Design review of a minibinder against a bacterial DUF5615 domain-containing protein

The binder covered a surface of this bacterial DUF5615 domain-containing protein formed by a helix rich in small and nonpolar residues, neighboring strands bearing positive charges, and a loop near the C-terminus. The structures and binding effects described here came from computation rather than measurement.

Target sequence: MKILIDMNLSPDWVAVLNKYNIEAVHWSTIGKPDAKDTVIMEWARDNNYIVFTHDLDFGTLLAATQANTPSVIQVRTQDVLPASIENLVVSALSQFETQLINGALVTIDQATSKVRILPIIPKSK

Starting binder sequence: SEEQRERDAKYVRFAFDTLEELSDKMLEAIKNGDADELEKYYNRFASLLDYTLDEVDDIIERLRQ

The predicted pose of the binder on its target:
Amino acid sequence: MKILIDMNLSPDWVAVLNKYNIEAVHWSTIGKPDAKDTVIMEWARDNNYIVFTHDLDFGTLLAATQANTPSVIQVRTQDVLPASIENLVVSALSQFETQLINGALVTIDQATSKVRILPIIPKSK
Amino acid sequence: SEEQRERDAKYVRFAFDTLEELSDKMLEAIKNGDADELEKYYNRFASLLDYTLDEVDDIIERLRQ
């Protein structure tokens, strides 16, 4: 499982995830700091990375394209520093590993986690 | 918090701007007589709308806390 960390999260997350034997890179070592989300997503898809982000726009883009990849893990907590949410994030990566490998959008907040299997398709109502 | 409300508002704006772009694609497909393109963008619009309504439900819950 390979994690691409978006610019809106600290580069310190690389060392934190490596502590749990999770391969990670921060976008700042890959491309331009002001790259559009679509550029980041295309790179992650082409290189088989899961996107880790605080930005809700990735979910919108997955829904709007009905894409199967990349998988995205979004944190919606108020504090996203490793000191505050390290265990929450690592637990979610472990719990949803199979889904994230196969194409999923995982959203984590303080109380709950949500998983949507890609592609995002309207629910029958 | 005021910071969370600003983030939520920004998200909703981006989501609805994206829905508008998809509707423009649907309109162009109609003008071109292209049923396959129309179905493609209709399905994408429906997926994004469903996702966005779920997210707005979460925003409503946060505002009530």

The 65-residue binder met the target with two helices. Each mutant was made from, and compared with, the parent, meaning the best design at that point. All swaps were in the binder.

1. Arg7Ser + Phe14Met replaced an arginine that grazed target His54 and Gln78 and a ring that rested on target Asp57, Thr60 and Leu61. Predicted binding was reduced. Ser7 only brushed target Leu56, while Met14 reached Leu56, Asp57 and Thr60 but lost Leu61. A flexible chain may have covered this helix less well than a flat ring.

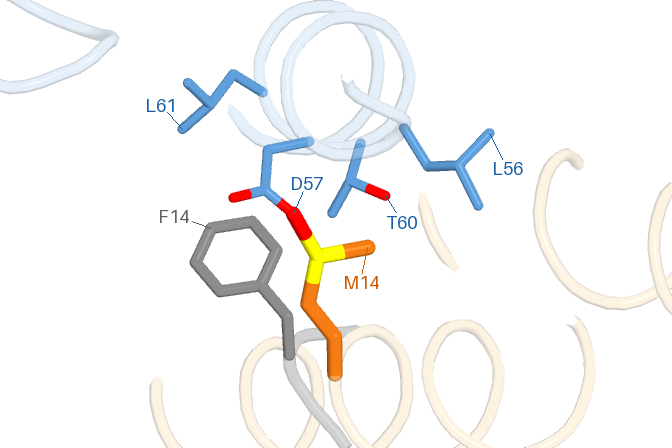
Phe14Met is shown with the old side chain gray, the new one orange, and target Leu56, Asp57, Thr60 and Leu61 blue. Only one of the repeated predictions is pictured each time, with dashes for its possible hydrogen bonds; the text follows the consensus of the predictions, so the two can differ.

2. Thr18Ser + Arg44Lys changed a threonine lying against target Thr60 and an arginine spanning target Ala64, Thr65 and Gln66. The pair was computed to be unfavorable. Ser18 scarcely reached Thr60, and Lys44 kept Gln66 and hydrogen-bonded to the Thr65 backbone but left Ala64. These conservative swaps probably gave up useful packing.

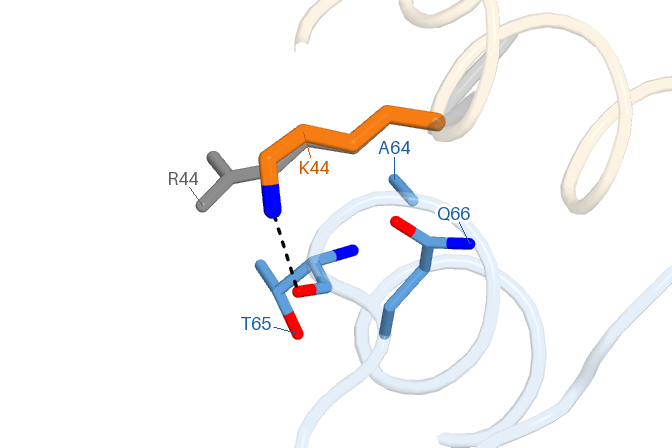
Arg44Lys is shown beside target Ala64, Thr65 and Gln66.

3. Phe14Leu + Tyr51Arg removed the ring on target Asp57, Thr60 and Leu61 and a tyrosine nestled among target Gly59, Thr60, Ala63, Leu105, Arg116 and Ile120. Predicted binding was greatly reduced. No reliable bound structure emerged. Putting a positive charge in a largely nonpolar site beside target Arg116 was a plausible cause, though Leu14 may have contributed.

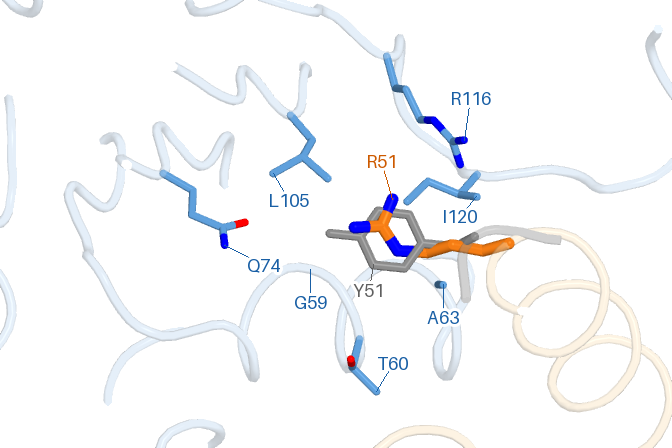
Tyr51Arg appears among target Gly59, Thr60, Ala63, Leu105, Arg116 and Ile120.

4. Leu22Pro + Leu48His exchanged two leucines that touched target Ala64, with Leu48 also meeting target Thr60 and Ala63. This was predicted to be very harmful, and the binder could not be placed with confidence. Proline may have disrupted the first helix, while histidine brought polarity to a patch of methyl groups.

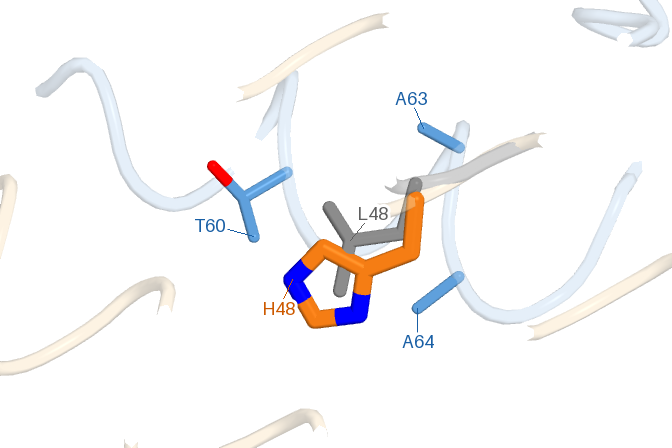
Leu48His is drawn with target Thr60, Ala63 and Ala64.

5. Arg7Asn + Arg44Thr + Ala46Ser altered the light contact of Arg7 with target His54 and Gln78, the packing of Arg44 along target Ala64 to Gln66, and the faint touch of Ala46 on target Pro122. The mutant was computed to be strongly unfavorable. Its placement was uncertain, but threonine was probably too short to cover what Arg44 had.

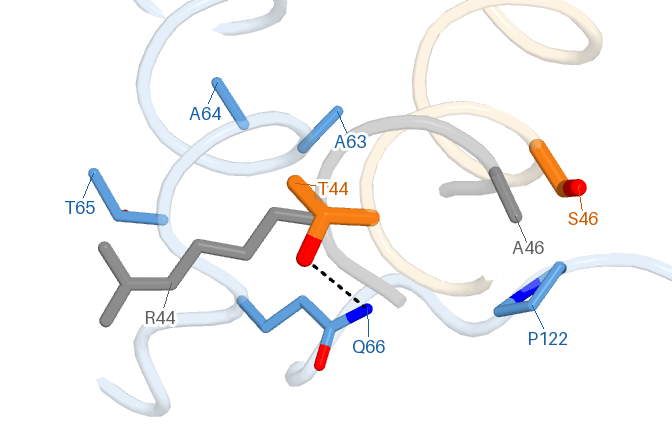
Arg44Thr and Ala46Ser are shown with target Ala63, Ala64, Thr65, Gln66 and Pro122.

6. Phe14Tyr + Leu22Arg + Glu55Lys changed the ring over target Asp57, Thr60 and Leu61, the leucine on target Ala64, and a glutamate paired with target Arg76. Predicted binding was sharply reduced, leaving no dependable model of the complex. Lys55 facing a positive surface suggested repulsion, although the other swaps also added polarity at packing positions.

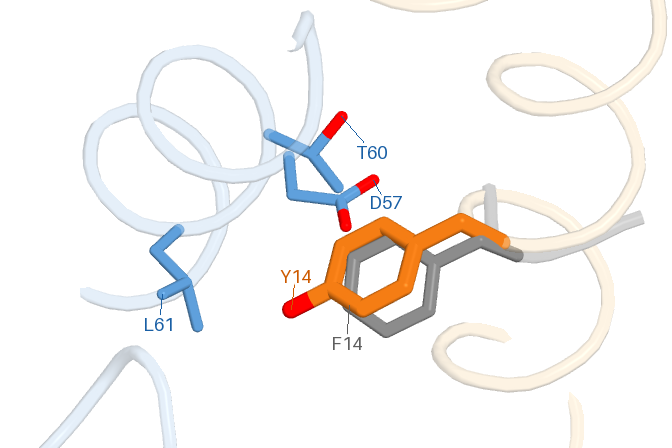
Phe14Tyr appears beside target Asp57, Thr60 and Leu61.

7. Ala15Met + Asn43Glu replaced residues that only skimmed target Thr60 and Gln66, respectively. The pair was predicted to be helpful, and this mutant became the parent. Met15 packed against Thr60, while Glu43 lightly touched target Gln66 and Pro122. Binder Ser47 also gained Pro122, and binder Asp50 hydrogen-bonded to the backbone of target Lys123. Methionine's longer nonpolar reach was a likely contributor, though it was not tested alone.

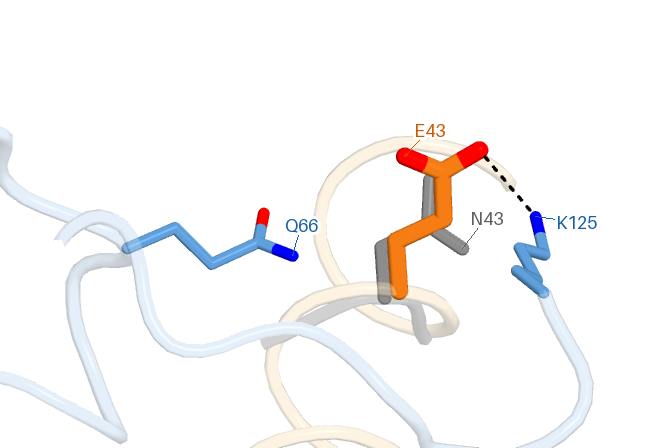
Asn43Glu is drawn with target Gln66 and Lys125.

8. Met15Gly + Asp58Arg removed the new side chain on target Thr60 and an aspartate salt-bridged to target Lys114. The combination was computed to be highly unfavorable. Gly15 hardly touched Thr60, Arg58 sat near the like charges of target Arg76 and Lys114, and the recent gains at target Pro122 and Lys123 disappeared. Repulsion, lost packing and a more flexible helix could all have mattered.

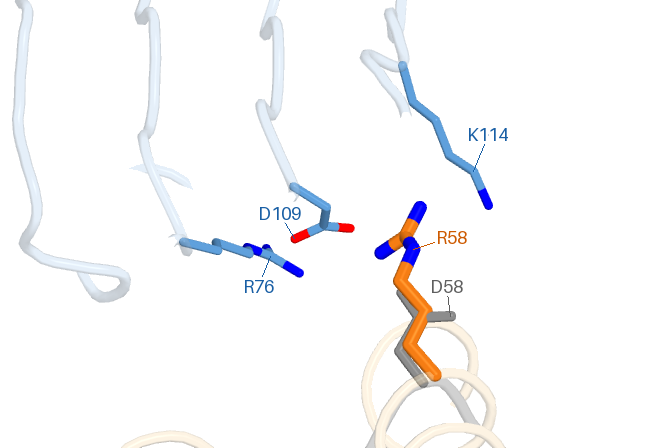
Asp58Arg is shown with target Arg76, Asp109 and Lys114.

9. Tyr11His + Tyr51Phe changed one tyrosine on target Leu56 and another in the site between the target helix and Leu105, Arg116 and Ile120. Predicted binding was improved, and both swaps were carried forward. Each new ring kept its predecessor's partners, so the contacts did not explain the gain. The hydroxyl at binder position 51 appeared dispensable.

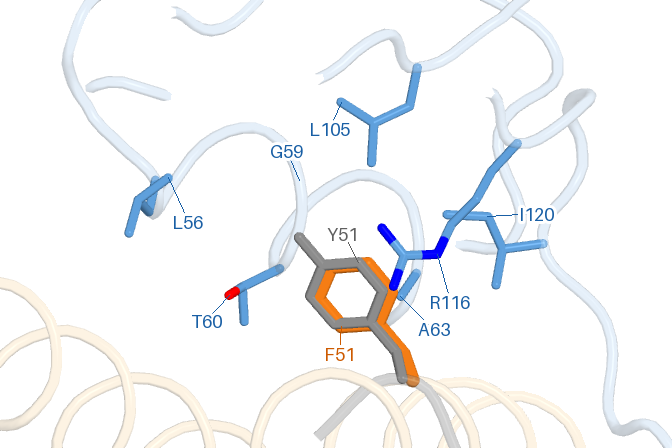
Tyr51Phe appears among target Gly59, Thr60, Ala63, Leu105, Arg116 and Ile120.

10. Phe14Ile + Ser47Thr + Leu48Val replaced two nonpolar residues flanking target Thr60 and a serine hydrogen-bonded to target Gln66 and the Ile120 backbone. The set was predicted to be very harmful. Ile14 lost target Leu61, Val48 lost Thr60, and Thr47 kept the Gln66 bond but lost the backbone one. These beta-branched side chains, bulky near the main chain, probably fitted less closely.

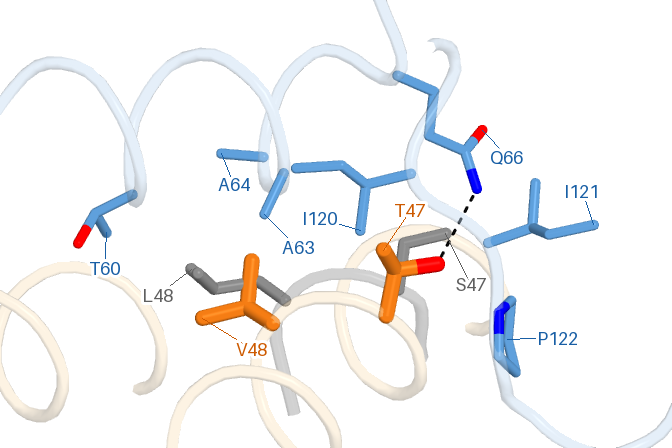
Ser47Thr and Leu48Val are drawn with target Thr60, Ala63, Ala64, Gln66, Ile120 and Pro122.

11. Glu2Lys + Thr18Tyr + Ser47Gly changed a residue with no lasting target contact, the threonine on target Thr60, and the serine linking target Gln66 and Ile120. Predicted binding was much reduced. Lys2 stayed free, Tyr18 lay on target Leu61 and Ala64, and Gly47 made neither hydrogen bond. Binder Leu48 and Phe51 both left Thr60, suggesting that added bulk or the missing serine had unsettled the interface.

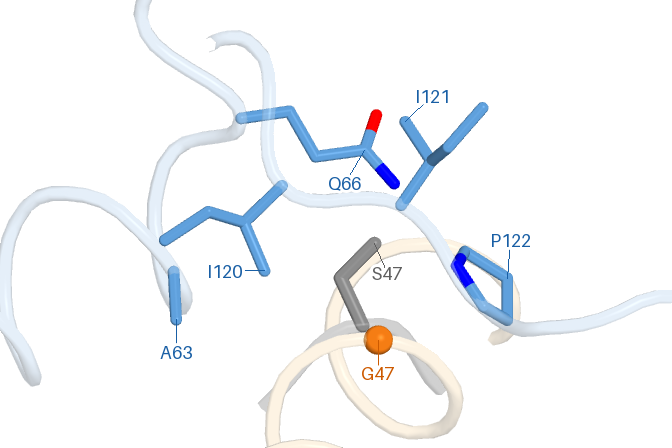
Ser47Gly is shown with target Ala63, Gln66, Ile120, Ile121 and Pro122.

12. Leu22Phe + Asp50Ser exchanged residues resting on target Ala64 and Pro122, respectively. This mutant was computed to be strongly unfavorable. Phe22 retained Ala64, but Ser50 only grazed target Ile121, Pro122 and Lys123. Binder Arg44 lost its packing with target Gln66, as did binder Leu48 with target Thr60. Serine may have covered too little of the loop, or the larger ring may have displaced its neighbors.

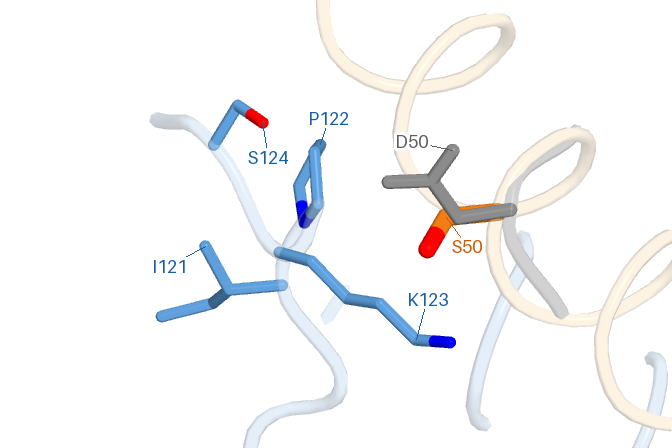
Asp50Ser appears beside target Ile121, Pro122, Lys123 and Ser124.

13. Ser1Lys + Phe14Leu + Asp50Asn replaced a serine hydrogen-bonded to target Gln78, the ring on target Asp57, Thr60 and Leu61, and the aspartate on target Pro122. Together they were predicted to be very harmful. Lys1 found no stable partner, Leu14 missed Leu61, and Asn50 shifted to target Lys123. Methionine and isoleucine at position 14 had also missed Leu61, hinting that phenylalanine's reach mattered.

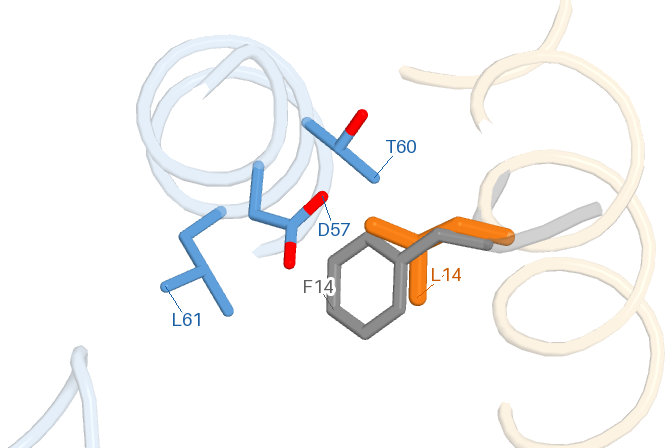
Phe14Leu is drawn with target Asp57, Thr60 and Leu61.

14. Asp54Glu + Glu55Gly altered acids salt-bridged to target Lys123 and Arg116, respectively. Predicted binding was greatly reduced. Glu54 paired with both of those residues, but Gly55 had no steady contact, binder Phe51 lost Arg116, and binder Arg7 lost a hydrogen bond to target His54. One longer acid apparently could not replace two, and glycine may have loosened the helix.

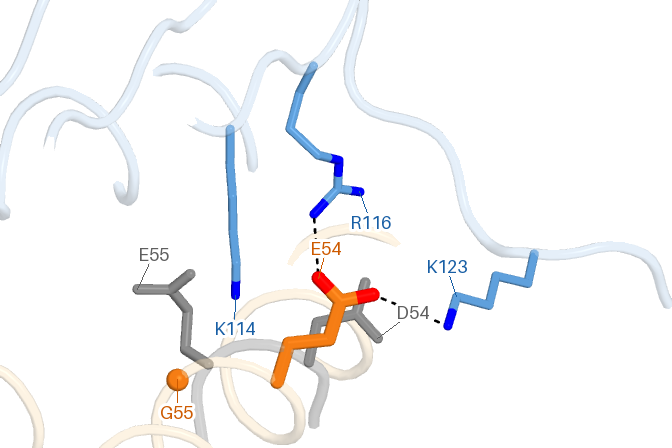
Asp54Glu and Glu55Gly are shown with target Lys114, Arg116 and Lys123.

15. Phe14Lys + Phe51Asn removed the ring on target Asp57, Thr60 and Leu61 and the ring between the target helix and Leu105, Arg116 and Ile120. The pair was computed to be highly unfavorable. No trustworthy bound arrangement was found, probably because polar side chains could not supply the broad nonpolar faces of the rings.

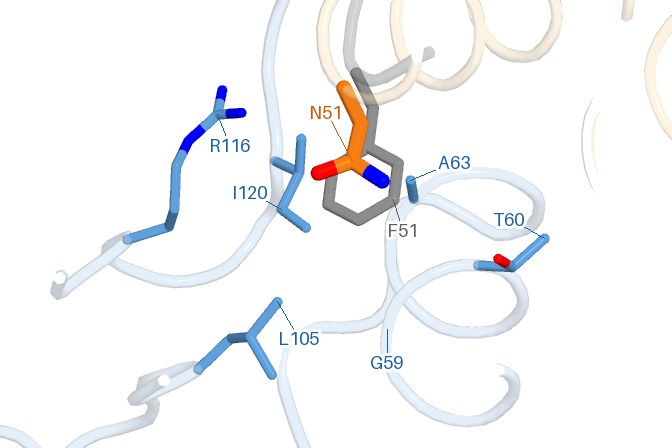
Phe51Asn appears among target Gly59, Thr60, Ala63, Leu105, Arg116 and Ile120.

16. Asp50Trp + Phe51Tyr + Asp57Glu changed the aspartate on target Pro122, the ring beside target Leu105 and Ile120, and an acid without steady target contact. Predicted binding was improved, and all three were kept. Trp50 spread across target Ile120, Ile121, Pro122 and Lys123, Tyr51 retained the ring's partners, and Glu57 stayed free. Binder Asp54 gained salt bridges to target Lys114 and Arg116, and binder Glu3 packed against target Gln78. Wider coverage of the loop by the indole was a plausible but unisolated cause.

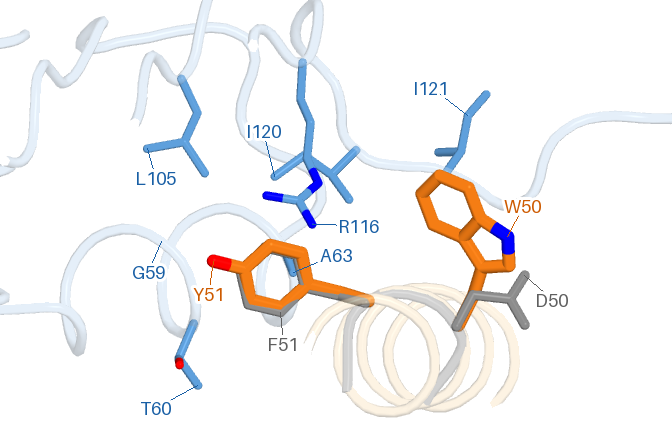
Phe51Tyr and Asp50Trp are drawn with target Thr60, Ala63, Leu105, Arg116, Ile120 and Ile121.

This last mutant was the best design, with predicted binding greatly improved over the start. It carried Tyr11His + Ala15Met + Asn43Glu + Asp50Trp + Asp57Glu, with position 51 back to tyrosine.

Final binder sequence: SEEQRERDAKHVRFMFDTLEELSDKMLEAIKNGDADELEKYYERFASLLWYTLDEVEDIIERLRQ

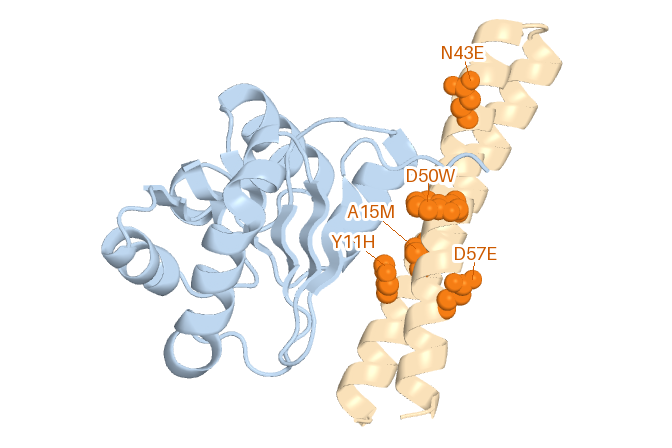
The whole final complex is shown with the target pale blue, the binder pale orange, and side chains that differ from the start as orange spheres.

Because every mutant combined swaps, preferences at single positions remained inferences. On the target helix around Thr60, the predictions favored close, mostly nonpolar packing from binder Phe14, Met15, Thr18 and Leu48, with the long Arg44 at its end. They favored phenylalanine or tyrosine at binder position 51, a small hydrogen-bonding serine at 47, and a broad tryptophan at 50 over the C-terminal loop. Acids at binder positions 54, 55 and 58 suited target Lys114 and Arg116. The predictions argued against positive charges facing that basic patch, smaller or more polar replacements for binder Phe14 and Leu48, nonaromatic polar residues at 51, and glycine or proline within the contacting helices.